# A minibinder for an Aequorivita lipocalin-like protein

The target was a lipocalin-like domain-containing protein from Aequorivita.

Target sequence: MKKLMSILFIAVFFASCSSDDDNDAVESSIVGAWTLKEANVENPMDINGDGTADPNFMNEVPCFVGTLSFTGDGIYAQTFSNLIVEEVNGEISVECDGTVASTGTYSLNGDQLTVTTTGPDPTTETRTIDLNGNTLKGSIQLGDFGNVELVYNRN

Starting binder: SDKMFLELLKEVIENDPDLSEEEKEKLKKKLEDAYDNSEDIKEVIVKLAKDYLKNADLTPKQRAFYASLPIFYYAERGEIEKANEEIQKLVQ

The two are predicted to dock like this:
């Protein structure tokens, strides 16, 4: 019988296009804590009204922040801002309302990251990542913004 | 209602294959005592999860599961600093 707990849905990375493999001499470990620095959208919009549709979503919505952590024994944890998206008279507004948290287990085989979420409805998903020293990149789909490249820096 | 929530949690505990019968009875009693004393059941679960994490020899999957309880609890309440503190404990 399944264990049932009332837990938030967990954010899941989608697989992106194949990464350009520039495997430098520095070997990198995913283990550690990471902070989201860029969220580069395919379809930019001028959300903050400064006259520029900035490709980096975090410049349009400064309250959008995120963290990602991996342990040596196969645990991951992440947080990110919960976004409220509203369209009024053809204008898009985005506000942050709270934080979404996610935990689970992971494995990494080359550039293939597999994450299994914890909770009452666990999911398992495999993503291609680009891990290069102190930079970790992955992609998600985010509605009308299209494909979003997430760029994390090691803390 | 809180009573219905309590009974659901006790059923989840009873059907958990990773708990011994002694552990099941201990957890159910703590939840019943919290209910009888008008304590916040979610906060009692969070305290139990934290104590279990500290004292048990857990697999990574178990550690991720039990840590999710305080992390989700604090995140739902908007207590972001506390949620992050629990994440740091998990990932250290």
């Amino acid at each position: 019988m399944k264990k049932l707990m009332s837990i938030l849905f967990i954010a899941v990375f989608f697989a992106s296009c194949s990464s350009d493999d520039d495997n430098d001499a520095v070997e990198s470990s995913i283990v550690g804590a990471w902070t989201l620095k860029e969220a580069n959208v395919e379809n930019p919009m001028d959300i903050n009204g400064d006259g520029t549709a900035d490709p980096n979503f975090m410049n349009e919505v400064p309250c959008f922040v995120g963290t990602l952590s991996f342990t040596g024994d196969g645990i991951y944890a992440q947080t990110f801002s919960n976004l409220i998206v509203e369209e009024v008279n053809g204008e898009i507004s985005v506000e942050c309302d709270g934080t979404v948290a996610s935990t689970g287990t992971y494995s990494l085989n080359g550039d293939q990251l597999t994450v299994t979420t914890t909770g009452p409805d666990p999911t398992t998903e495999t993503r291609t990542i680009d891990l290069n020293g102190n930079t970790l990149k992955g992609s998600i789909q985010l509605g009308d913004f299209g494909n979003v490249e997430l760029v994390y820096n090691r803390n | 209602s809180d009573k219905m929530f309590l009974e659901l949690l006790k059923e989840v505990i009873e059907n958990d294959p990773d708990l011994s019968e002694e552990e099941k009875e201990k957890l159910k009693k703590k939840l019943e005592d919290a209910y009888d004393n008008s304590e916040d059941i979610k906060e009692v679960i969070v305290k139990l999860a934290k104590d279990y994490l500290k004292n048990a020899d857990l697999t990574p999957k178990q550690r991720a599961f039990y840590a999710s309880l305080p992390i989700f609890y604090y995140a739902e309440r908007g207590e972001i600093e506390k949620a992050n503190e629990e994440i740091q404990k998990l990932v250290q």

All structures and binding outcomes here were computed predictions, with no experiment behind them.

## Binder helices 4 and 5

The A64F+I80M mutant was predicted to bind far more weakly than the starting design. Binder Ala64, in helix 4, had packed on target Ile75 and Gly104, with a backbone hydrogen bond to Thr103, while Ile80 in helix 5 had rested on target Thr99. The mutant had no reliable pose. A phenyl ring may not have fitted where a methyl group had, though neither swap was tested alone.

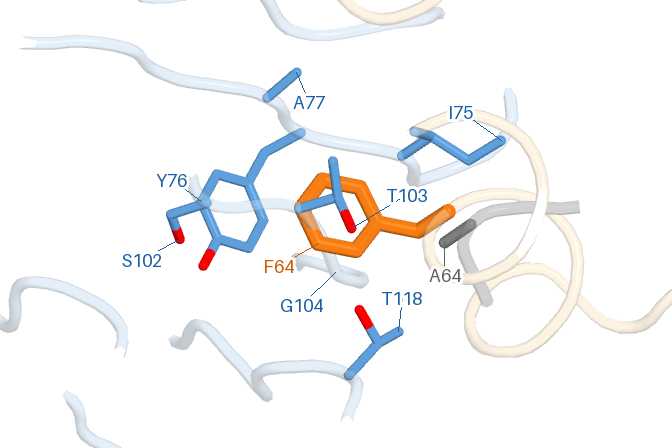
A64F overlaid on the earlier pose near target Ile75, Thr103 and Gly104, with the old side chain gray, the new one orange and target residues blue. The close-ups each come from a single predicted structure, whose polar contacts are dashed; the text goes by what most predictions agree on, which may be fewer bonds.

The predicted affinity of A64Q+Y66D came out far behind, again without a dependable pose. Glutamine brought a longer, polar side chain to the spot beside target Ile75 and Gly104. Binder Tyr66 had made no steady target contact, but a charge there could have unsettled helix 4.

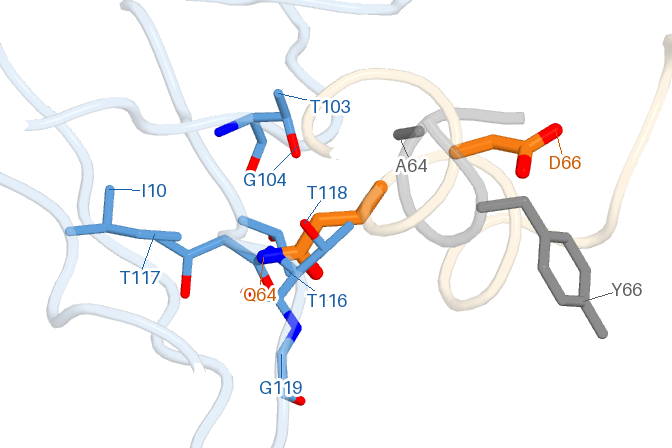
A64Q+Y66D overlaid on the earlier pose, with target Thr103, Gly104 and Thr118.

Modelled binding was greatly improved with I87V+Q88E, which became the incumbent. In helix 5, Ile87 had only grazed target Ser69, Ala77 and Thr79. Val87 packed on Thr67, Leu68, Ser69, Ala77 and Gln78, and made a backbone hydrogen bond to Ser69. Glu88 brushed the target where Gln88 had made no steady contact.

The pose shifted, bringing binder Glu7 onto target Pro120 and binder Ile71 and Phe72 onto target Thr103, while some packing on target Ile75 was lost. The shorter valine plausibly let the helix settle against the strands, although Glu88 may have contributed.

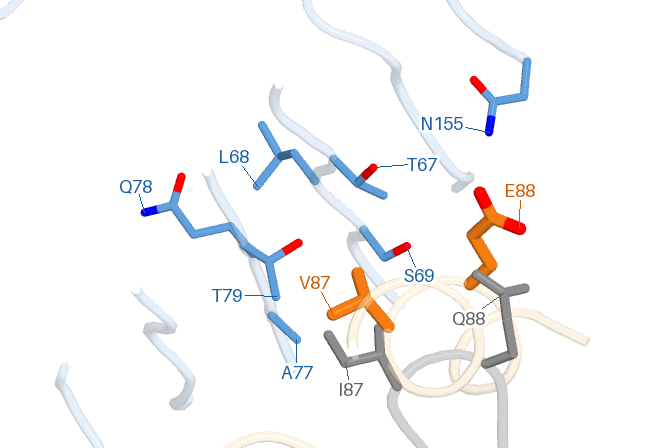
I87V+Q88E beside target Thr67, Ser69, Ala77 and Gln78.

## Helix 1 and the binder's loops

For M4I+F5L+Y52R, the computed verdict was a loss. In helix 1, Ile4 gained a faint touch on target Pro120, while positions 5 and 52 had no steady target contact before or after. The pose moved, and binder Glu7, Phe72 and Val87 lost their packing on target Pro120, Thr103 and Thr67, respectively. The contacts did not reveal which swap was responsible.

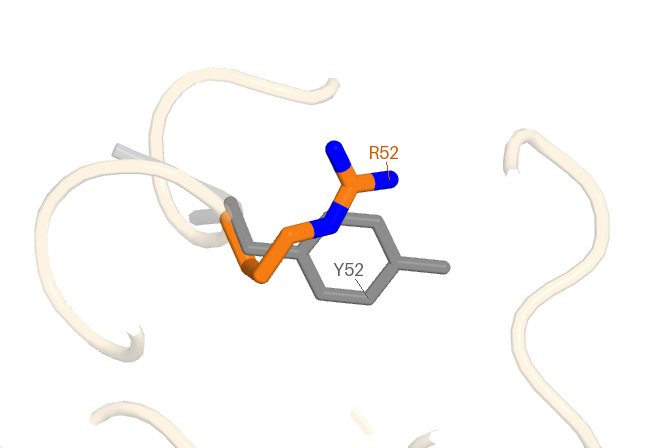
Y52R, with no target residue near enough to draw.

L8A+T59E was likely a far poorer binder than the incumbent. Binder Leu8 had skimmed target Thr118 and Gly119, which alanine no longer reached, and loop position 59 stayed out of contact. In the shifted pose, binder Glu88 gained a hydrogen bond to target Asn155, but packing on target Pro120, Thr118 and Thr103 was lost. Leucine may have helped hold helix 1 in place.

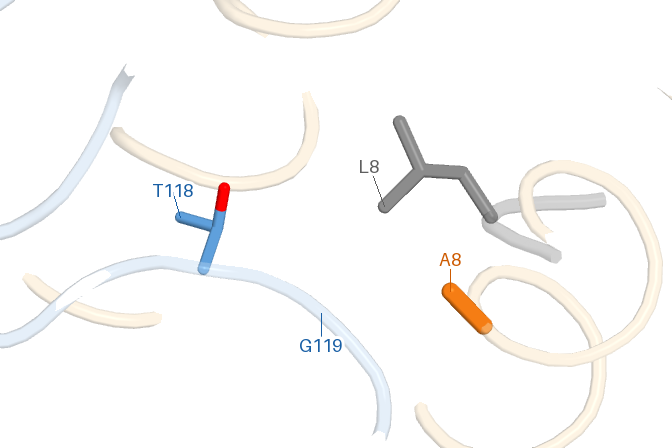
L8A beside target Thr118 and Gly119.

S38G+N55E was predicted to be strongly detrimental to binding. Both positions lay in binder loops, and neither made steady target contact in either design. Yet the pose changed, and packing on target Pro120, Asp73 and Thr118 disappeared. Altered loop geometry was a possible cause, but direct contacts offered no explanation.

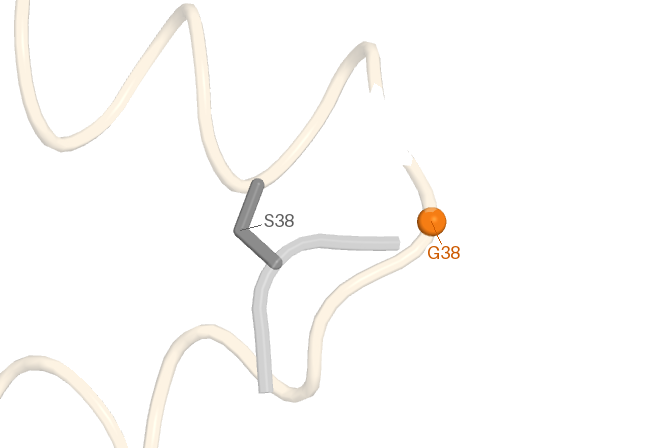
S38G with the old binder overlaid on the new pose and no target residue in drawing range.

## Across the helical face

Against the incumbent, A64E+A83Q+V91P was modelled as binding far more weakly. It yielded no trustworthy pose. Binder Ala64 had packed on target Ile75 and Gly104, Ala83 had grazed Thr79, and Val91 had packed on Gly32 and Thr71. Crowding a carboxylate against the target could have been costly, as could placing proline at the end of helix 5.

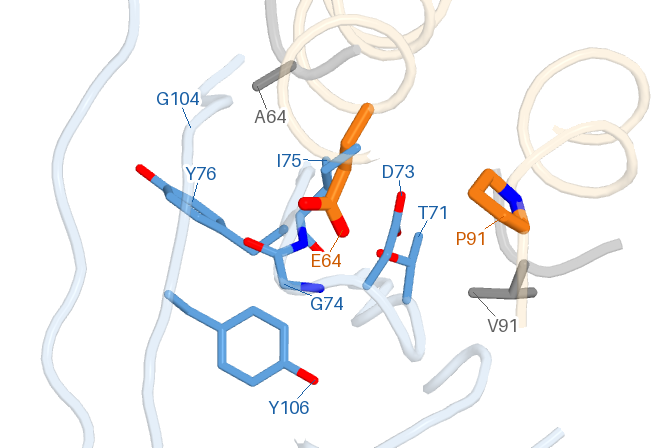
A64E+V91P overlaid on the earlier pose, with target Thr71, Ile75 and Gly104.

The computed affinity of M4I+V12Y+Y52R came out ahead, and it became the incumbent. None of the original residues had steadily touched the target. Now Ile4 packed on target Pro120, Tyr12 brushed Thr118, and Arg52 remained out of contact. As the pose shifted, binder Leu8 settled on target Gly119 and Pro120, while binder Glu7, Ser68 and Ile71 gave up contacts.

Nonpolar side chains seemed to suit this proline-bearing loop. M4I and Y52R had also appeared in a losing mutant, so the difference lay in adding V12Y, keeping Phe5, or both.

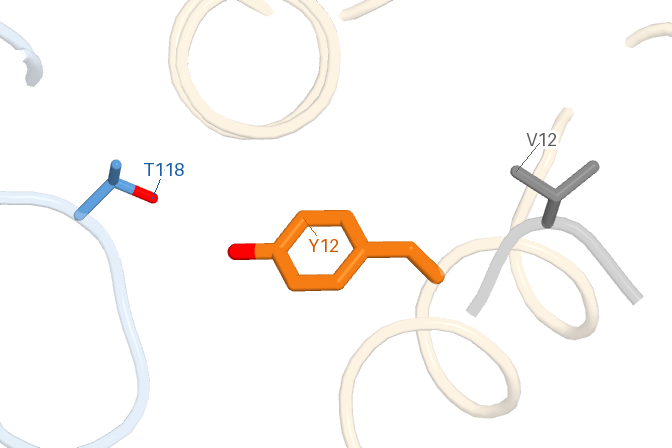
V12Y near target Thr118, with the old binder overlaid on the new pose.

Predicted binding improved with E32Q+F72D, and both swaps were carried forward. Position 32, in helix 2, made no steady target contact either way. In helix 4, Phe72 had packed on target Ala101, which Asp72 hardly reached. Binder Val87 gained packing on target Thr67 and Gln78, while binder Asn84 lost a hydrogen bond to Thr67. Removing the ring may have let helix 5 seat more closely, but neither swap was isolated.

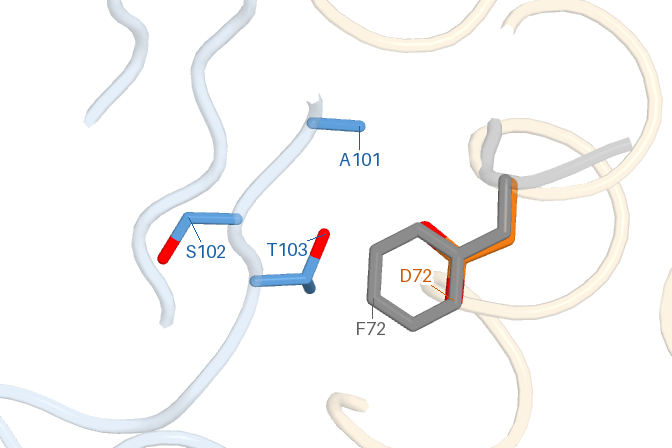
F72D beside target Ala101, Ser102 and Thr103.

## Helix 4 at target Asp73, Ile75 and Gly104

The modelled verdict on A64D+A83P was a heavy loss. No credible pose emerged. Aspartate put a charge where binder Ala64 had met target Ile75 and Gly104. Proline replaced an alanine that had lightly touched target Thr79, and, lacking a backbone amide hydrogen, may have distorted helix 5.

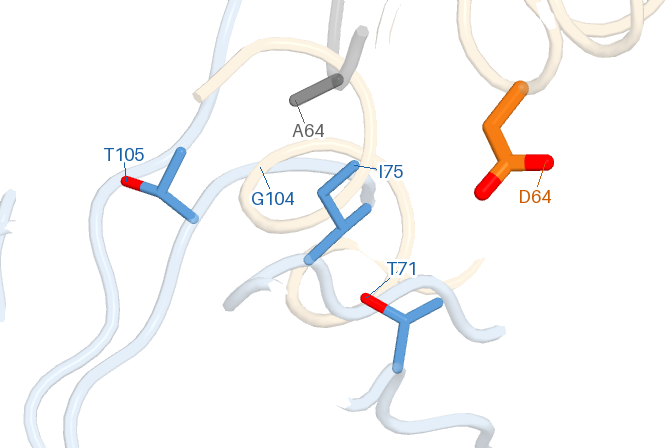
A64D overlaid on the earlier pose, with target Ile75, Gly104 and Thr105.

R63S+A64Y was likely a much poorer binder than the incumbent, and its pose was unresolved. Binder Arg63 had formed a salt bridge with target Asp73 and packed on Ile75. Serine offered neither that charge nor that reach, while tyrosine added bulk at Ala64's site against target Gly104.

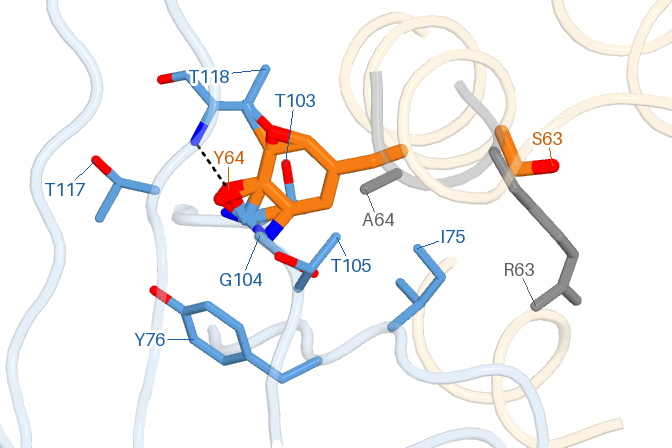
R63S+A64Y with target Ile75, Thr103 and Gly104.

P60F+R63Y+A64G was predicted to harm binding severely, and it too lacked a reliable pose. Binder Pro60 had skimmed target Asp73, Ile75 and Thr105. The swaps put a ring there, removed Arg63's charge and took away Ala64's methyl group. Bulk could not explain a problem with glycine, so position 64 may have needed both a close fit and alanine's helix-forming tendency. Every swap there, however, had come with others.

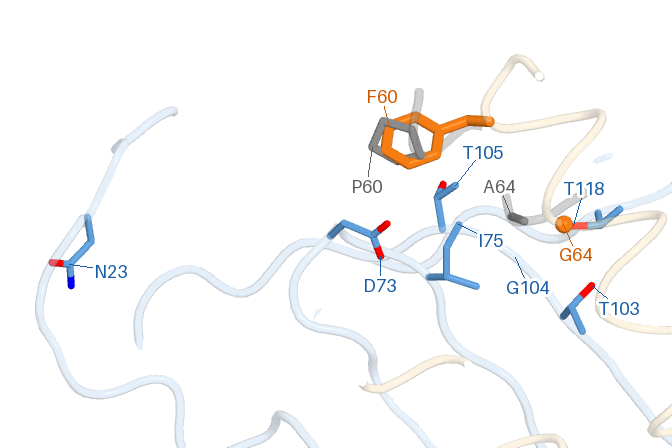
P60F+A64G with target Asp73, Ile75 and Gly104.

## Helices 4 and 5 along the target's strands

R63K+N84M and the incumbent were predicted to bind about equally, so the incumbent stayed. Lys63 kept the salt bridge to target Asp73 and the packing on Ile75, suggesting that either long, positive side chain could serve. Met84 traded asparagine's hydrogen bond to target Thr79 for packing on Thr67 and Thr79. Binder Ile80 also picked up target Val65, Phe80 and Ser81, without a net predicted gain.

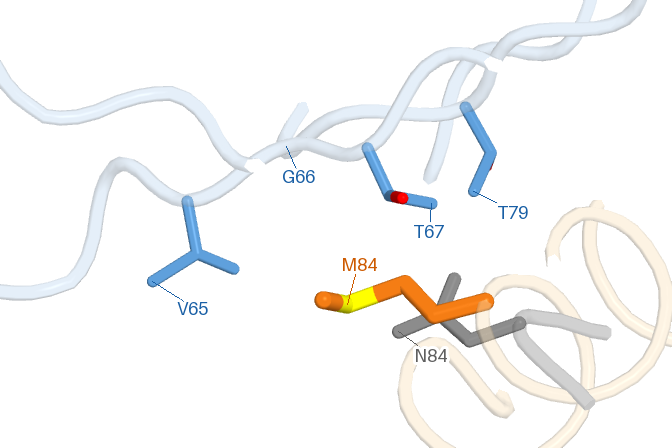
N84M beside target Val65, Thr67 and Thr79.

The predicted affinity of A75G+I80F+V87Y fell far behind. Binder Ala75 and Ile80 had both packed on target Thr99. Gly75 lost that contact, and Phe80 lay on target Gly98 instead. Tyr87 hydrogen-bonded to target Ser69 and the Ala77 backbone and packed on Ala77, Gln78 and Thr79, but lost valine's packing on Thr67 and Leu68. Despite new contacts from binder Phe5 and Pro60, binder Leu8, Ala64 and Ser68 each lost packing. The larger rings may have disturbed the fit across the face.

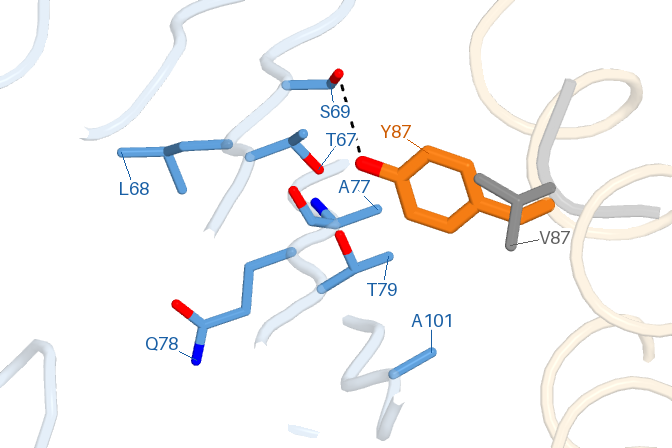
V87Y with the old binder overlaid on the new pose, near target Thr67, Ser69, Ala77 and Thr79.

Computed binding was badly impaired with K61Y+R63K+L90N. Binder Lys61 had grazed target Thr105, whereas Tyr61 packed on Thr105 and Thr118 and hydrogen-bonded to the Thr117 backbone. Lys63 again preserved arginine's contacts. Asn90 lost leucine's light touch on target Thr71, Ile75 and Ala77. Losing that nonpolar cover may have mattered, but the contacts did not account for so large a drop.

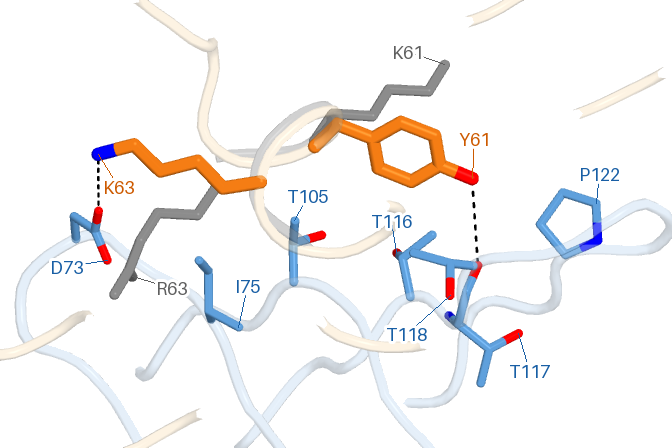
K61Y+R63K with target Asp73, Ile75, Thr105 and Thr118.

## What the target favored

The best design carried M4I, V12Y, E32Q, Y52R, F72D, I87V and Q88E. It had a confidently modelled interface and was predicted to bind far better than the start.

Final binder: SDKIFLELLKEYIENDPDLSEEEKEKLKKKLQDAYDNSEDIKEVIVKLAKDRLKNADLTPKQRAFYASLPIDYYAERGEIEKANEEVEKLVQ

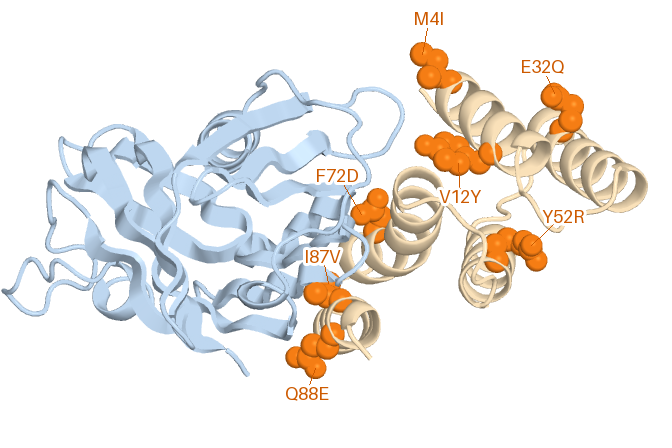
The final complex, with the target pale blue, the binder pale orange and side chains that differ from the start as orange spheres.

The predictions favored compact side chains against the target's strands: binder Ala64 on target Ile75 and Gly104, and binder Val87 on target Thr67, Leu68, Ala77 and Gln78. They also favored a long, positive residue at binder position 63 facing target Asp73, and nonpolar Ile4 and Leu8 on the target loop around Pro120.

The remaining contacts came from binder Ser68 on target Thr103, binder Ala75 and Ile80 on target Thr99, and binder Val91 on target Gly32, Ala33 and Thr71. Binder position 84 appeared to accept either asparagine or methionine against target Thr79.

With the caveat that swaps always came in groups, the predictions argued against replacing Ala64, putting a large ring at 87, shortening Leu8, making Leu90 polar, or adding proline or glycine to the contacting helices. Extra contacts were no guarantee of better predicted binding, and loops away from the interface were not safe to change freely.